Engineer: The target is a DUF1493 family protein from Pseudomonas: MSRFLSSAELHGVLGDLVKDPEMDLNGICVRLQLDLRDLLNQLALAMARFFSEGAWDFHDCDYVMNILFSDIVDLSMHADMPEPAFSIYLAFDAGEYWHRGDTKDECPWEKWTRPDIERILREVGSSAAATAIHQA

The starting binder is a nanobody: EVQLVESGGGLVQPGGSLRLSCAASGFTFSSHTMSWVRQAPGKGLEWIGRIVTSGSLKYNPSLKSLVTISRDNSKNTLYLQMNSLRAEDTATYYCATYERLESGGHKFYWGQGTTVTVSS

With each chain numbered sequentially, how does the nanobody sit?

Analyst: All the structures and binding effects here are computed predictions rather than measurements. The binder's framework residues Leu45, Trp47 and Trp110 lie along the target helix bearing Phe69, Val73 and Met77. In CDR2, Arg50 and Lys58 form salt bridges with target Asp93 and Glu96, while Val52 and Ser56 rest against target Tyr97. In CDR3, Tyr98, His106 and Phe108 gather around target Phe86.

Engineer: The first step is V52K, replacing the valine against target Tyr97. True or false: it weakens predicted binding.

Analyst: True, by a large margin. The variant has no reliable modelled pose. A long, charged lysine probably suits the tyrosine ring less well than compact, nonpolar valine. The starting design remains the current lead.

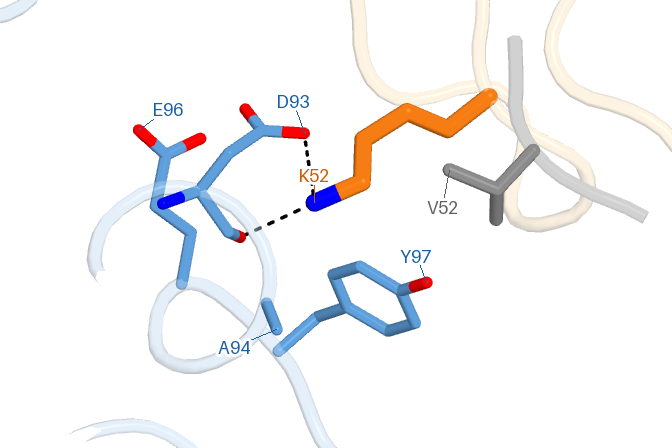
V52K near target Asp93, Glu96 and Tyr97, with the old side chain gray, the new one orange and target residues blue. Here and below, any dashes link polar atoms that lie close in one sampled model; the text counts only contacts that most of the models share.

Engineer: In K58D/H106Y, the binder's Lys58 bonds with target Asn66, Asp93 and Glu96, and its His106 meets target Glu83, Phe86, Ser87 and Leu90. Does replacing both make the binder stickier?

Analyst: No, it is predicted to be far less sticky, with no dependable placement. Aspartate may repel the two acids that lysine attracts, but either mutation could be responsible.

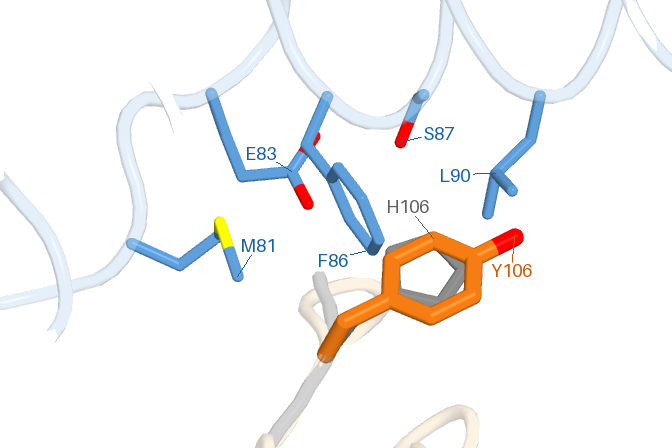
H106Y, laid onto the earlier design's pose, near target Glu83, Phe86, Ser87 and Leu90.

Engineer: S56R/F108A changes the serine against target Tyr97 and the phenylalanine against target Val73, Met81 and Phe86. Does this variant bind more tightly than the current lead?

Analyst: No, much less tightly in the prediction, and its position is uncertain. Alanine plausibly leaves a hydrophobic patch uncovered, though the arginine's effect cannot be separated out.

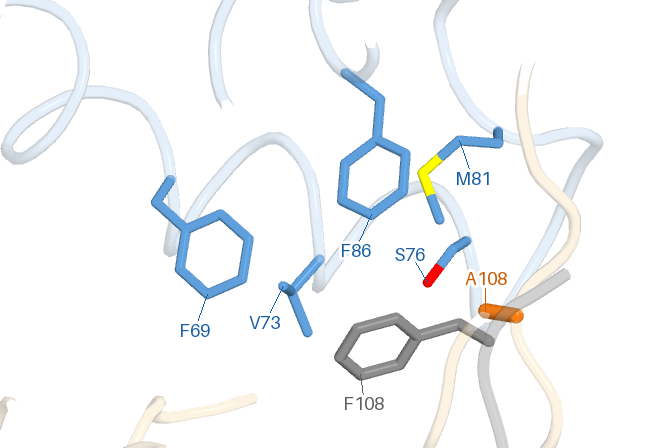
F108A among target Phe69, Val73, Met81 and Phe86.

Engineer: F108H alone puts a different ring on that same patch. True or false: it strengthens binding.

Analyst: False; predicted binding gets far weaker, and no convincing pose emerges. Histidine is probably too polar for these greasy neighbours.

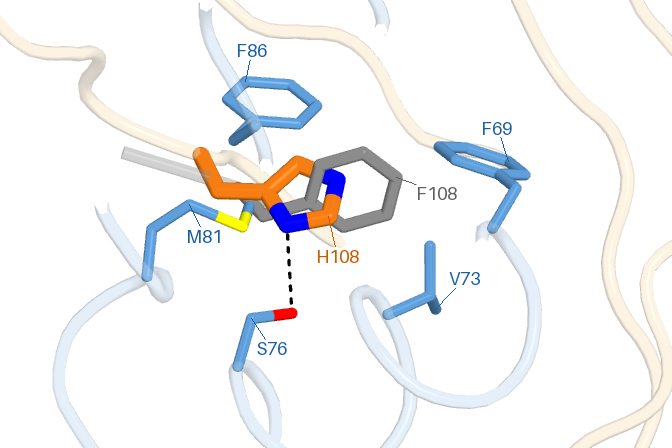
F108H among target Phe69, Val73, Met81 and Phe86.

Engineer: V52R returns to the valine on target Tyr97. True or false: it makes a weaker binder.

Analyst: True, far weaker by prediction, without a trustworthy pose. Together with the lysine result, this suggests that long, positive side chains fit poorly here.

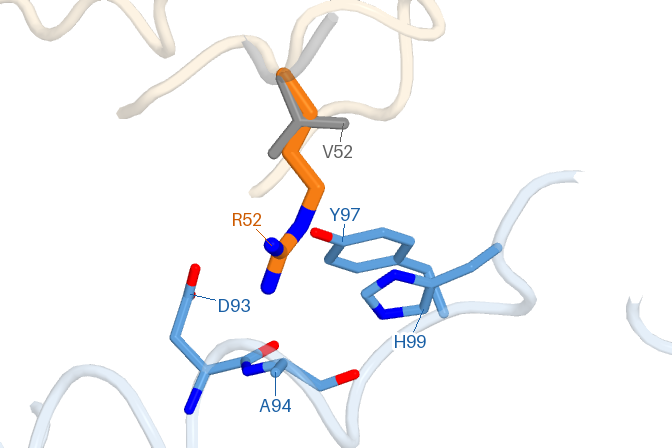
V52R, laid onto the earlier design's pose, near target Asp93, Tyr97 and His99.

Engineer: The binder's Ser54 only grazes target Tyr97. Does S54E make it stickier?

Analyst: Yes, it is predicted to be much stickier. Glutamate lies against target His99 and Arg100, and binder Thr53 gains a backbone hydrogen bond to that arginine. Its reach and negative charge probably suit this loop, although no salt bridge is modelled. The S54E variant becomes the current lead.

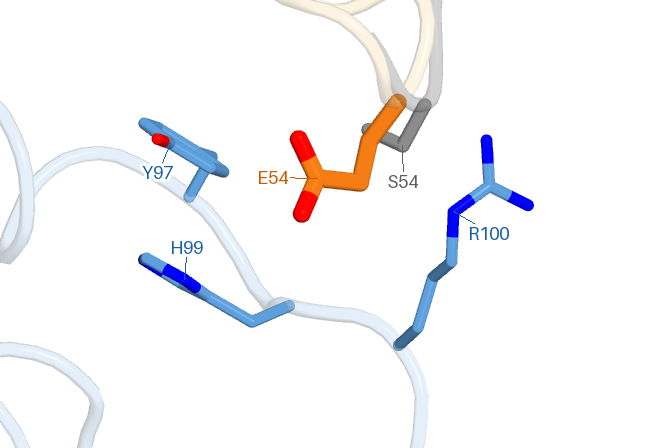
S54E beside target Tyr97, His99 and Arg100.

Engineer: Y98V replaces the binder tyrosine resting on target Phe86 and Leu90. Does it bind more tightly than the current lead?

Analyst: No, its computed binding is far weaker. Valine keeps the Phe86 contact but seems too short for Leu90. Binder Thr53 and Glu54 also lose contacts with target Arg100, and binder His106 loses its backbone hydrogen bond to target Glu83.

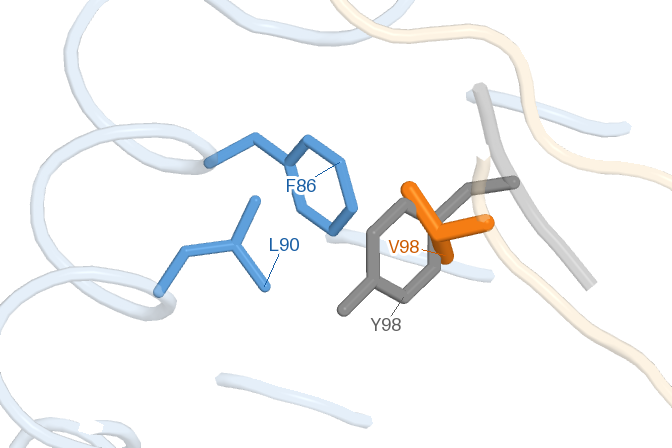
Y98V beside target Phe86 and Leu90.

Engineer: The binder's Gly105 just brushes target Glu83. True or false: G105N strengthens binding.

Analyst: False; predicted binding is essentially unchanged. Asparagine settles against Glu83, and binder Lys58 against target Asn66, but these contacts apparently add little. The mutation is not kept.

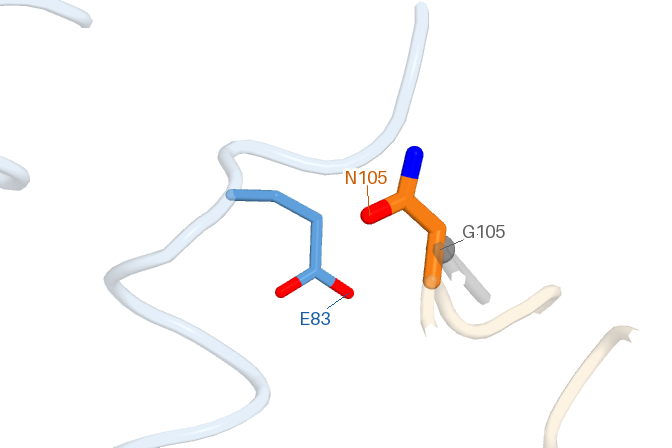
G105N beside target Glu83.

Engineer: Y98M puts methionine where the tyrosine meets target Phe86 and Leu90. True or false: it weakens binding.

Analyst: True, the predicted loss is large, and the binder cannot be placed with confidence. Since valine and methionine are both nonpolar, this position seems to need more than greasiness, perhaps a broad, rigid ring.

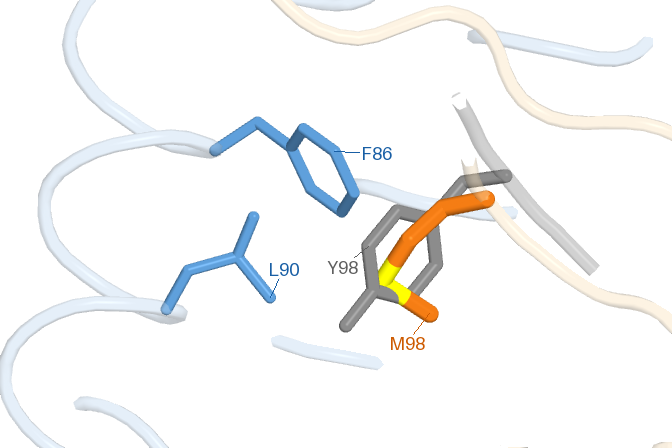
Y98M beside target Phe86 and Leu90.

Engineer: Binder Glu54 lies against target His99 and Arg100. Does E54Y make the binder stickier?

Analyst: No, it is expected to be far less sticky, with no settled pose. Tyrosine removes the charge and adds bulk, and either could hurt.

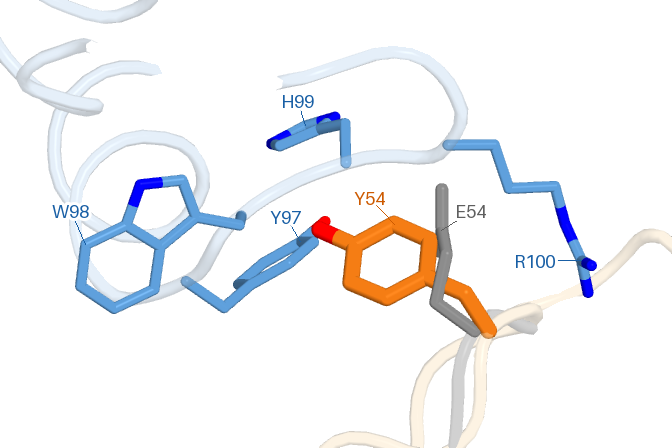
E54Y, laid onto the earlier design's pose, near target Tyr97, Trp98, His99 and Arg100.

Engineer: E54Q offers those same two target residues a neutral side chain of similar size. Does it bind more tightly than the current lead?

Analyst: No, far less tightly as modelled. Glutamine only skims the target loop from Tyr97 to Arg100, and binder Thr53 loses its hydrogen bond there. That points to the negative charge mattering.

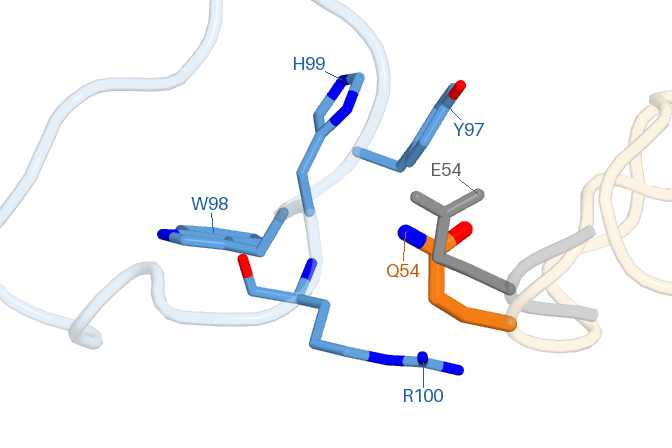
E54Q near target Tyr97, Trp98, His99 and Arg100.

Engineer: G105R replaces the glycine that scarcely meets target Glu83. True or false: it strengthens binding.

Analyst: False; computed binding hardly moves. Arginine forms a salt bridge with target Asp80, but binder His106 loses its backbone hydrogen bond to target Glu83. The two effects may cancel, and the current lead stays.

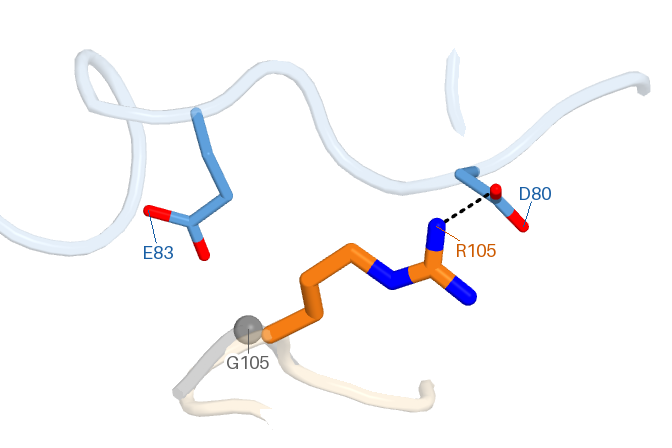
G105R near target Asp80 and Glu83.

Engineer: Binder Arg50 pairs with target Asp93 and Glu96. Does R50L make the binder stickier?

Analyst: No, much less sticky by prediction, and no reliable complex emerges. Leucine cannot form salt bridges, so it likely leaves the acidic patch poorly compensated.

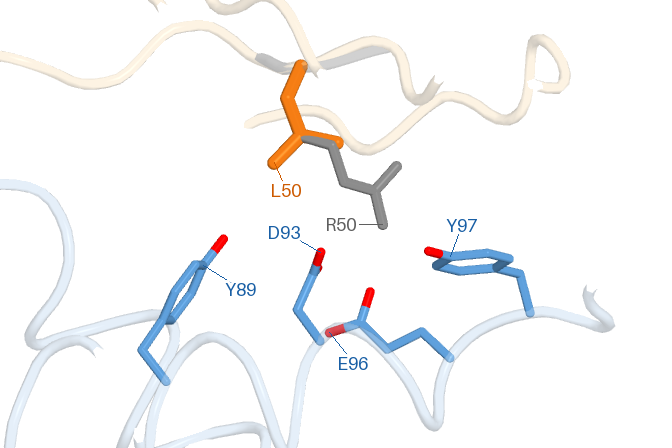
R50L, laid onto the earlier design's pose, near target Tyr89, Asp93, Glu96 and Tyr97.

Engineer: Binder Lys58 pairs with those acids too, and hydrogen bonds to target Asn66 and Tyr89. Does the K58N variant bind more tightly than the current lead?

Analyst: No, predicted binding is far weaker, and the pose is uncertain. Asparagine can hydrogen bond, but presumably lacks the charge and reach needed here.

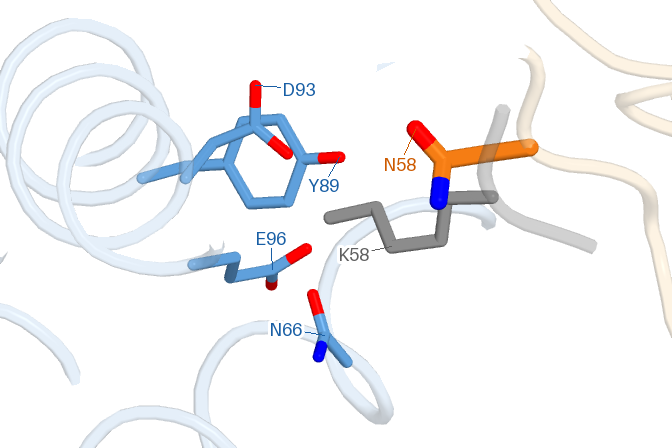
K58N among target Asn66, Tyr89, Asp93 and Glu96.

Engineer: E54D shortens the acid lying against target His99 and Arg100. Does this variant bind more tightly than the current lead?

Analyst: No, much less tightly in the prediction. Aspartate makes only glancing contact with target Trp98, and binder Thr53 loses its hydrogen bond to target Arg100. Glutamate's length appears to matter along with its charge.

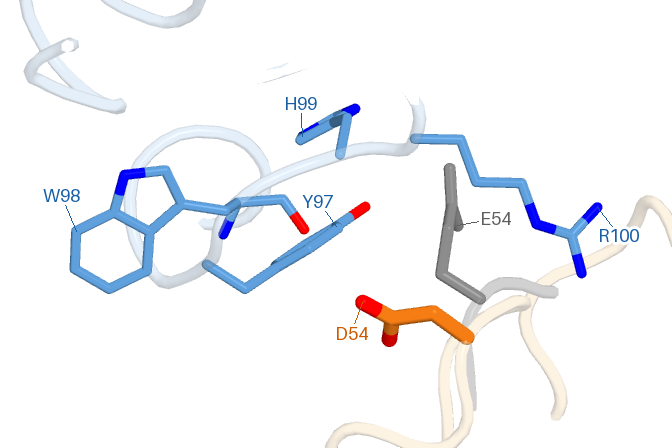
E54D near target Tyr97, Trp98, His99 and Arg100.

Engineer: S56W/G105H replaces the serine on target Tyr97 and the glycine brushing target Glu83. True or false: the pair strengthens binding.

Analyst: True, predicted binding improves. Tryptophan lies against target Tyr97 and Trp98 and hydrogen bonds to the latter's backbone, while histidine rests on target Glu83. Broader aromatic contact may help, but neither mutation is tested alone, so the credit belongs to the pair. Both join S54E in the current lead.

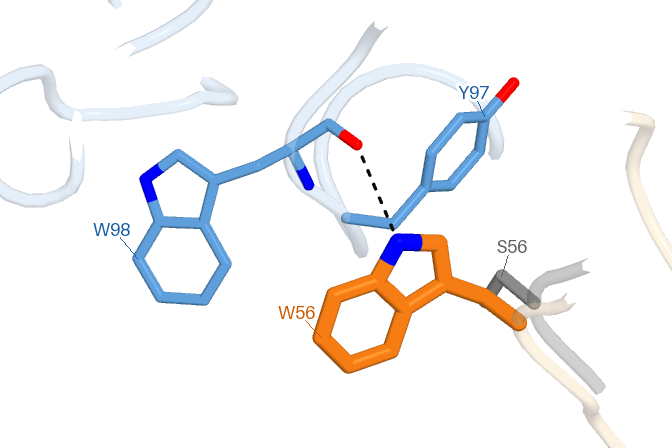
S56W beside target Tyr97 and Trp98.

Engineer: F108M replaces the phenylalanine against target Val73, Met81 and Phe86. True or false: it makes a weaker binder.

Analyst: False, it is predicted to bind more strongly, and the mutation is kept. Methionine touches target Val73 and Met81 but no longer Phe86, so the contacts don't explain the gain. A flexible side chain that stays nonpolar may simply fit more comfortably.

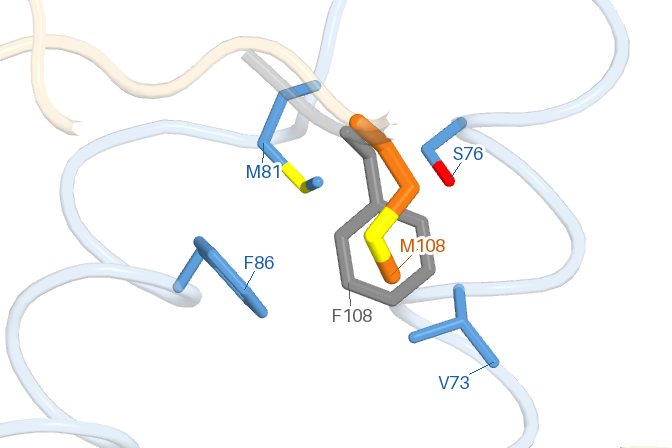
F108M among target Val73, Ser76, Met81 and Phe86.

Engineer: Which design comes out best overall?

Analyst: The S54E/S56W/G105H/F108M variant, which has a confidently modelled interface and far better predicted binding than the start. Its sequence is: EVQLVESGGGLVQPGGSLRLSCAASGFTFSSHTMSWVRQAPGKGLEWIGRIVTEGWLKYNPSLKSLVTISRDNSKNTLYLQMNSLRAEDTATYYCATYERLESGHHKMYWGQGTTVTVSS

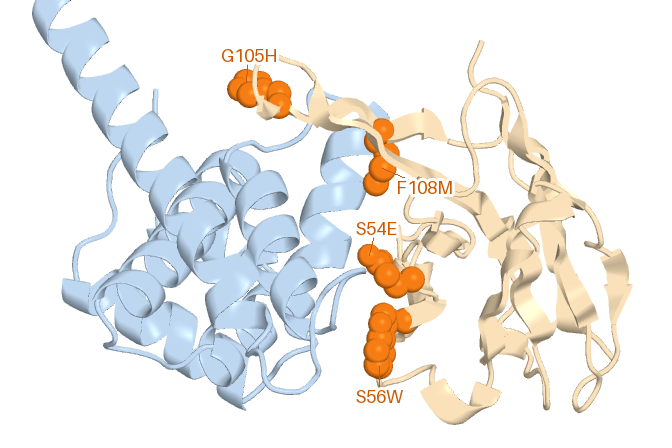
The final complex, with the target pale blue, the binder pale orange and side chains that differ from the start as orange spheres.

Engineer: So what does this target want from a binder?

Analyst: The predictions favor long, positive side chains at binder positions 50 and 58, facing target Asp93 and Glu96. For the target loop from Tyr97 to Arg100, they favor compact valine at 52 and glutamate at 54, apparently for both its charge and its reach. Tryptophan at 56 and histidine at 105 help as a pair, though the single mutations at 105 change little.

The target's hydrophobic surface is best served by tyrosine at binder position 98 and a sizeable nonpolar residue at 108, with methionine ahead of phenylalanine. Binder Leu45, Trp47, His106 and Trp110 also carry the modelled interface, but no step isolates their contributions.

The predictions argue against long, positive residues at 52, removing the charge at 50 or 58, neutralizing or shortening the glutamate at 54, giving up the ring at 98, and placing a polar side chain at 108.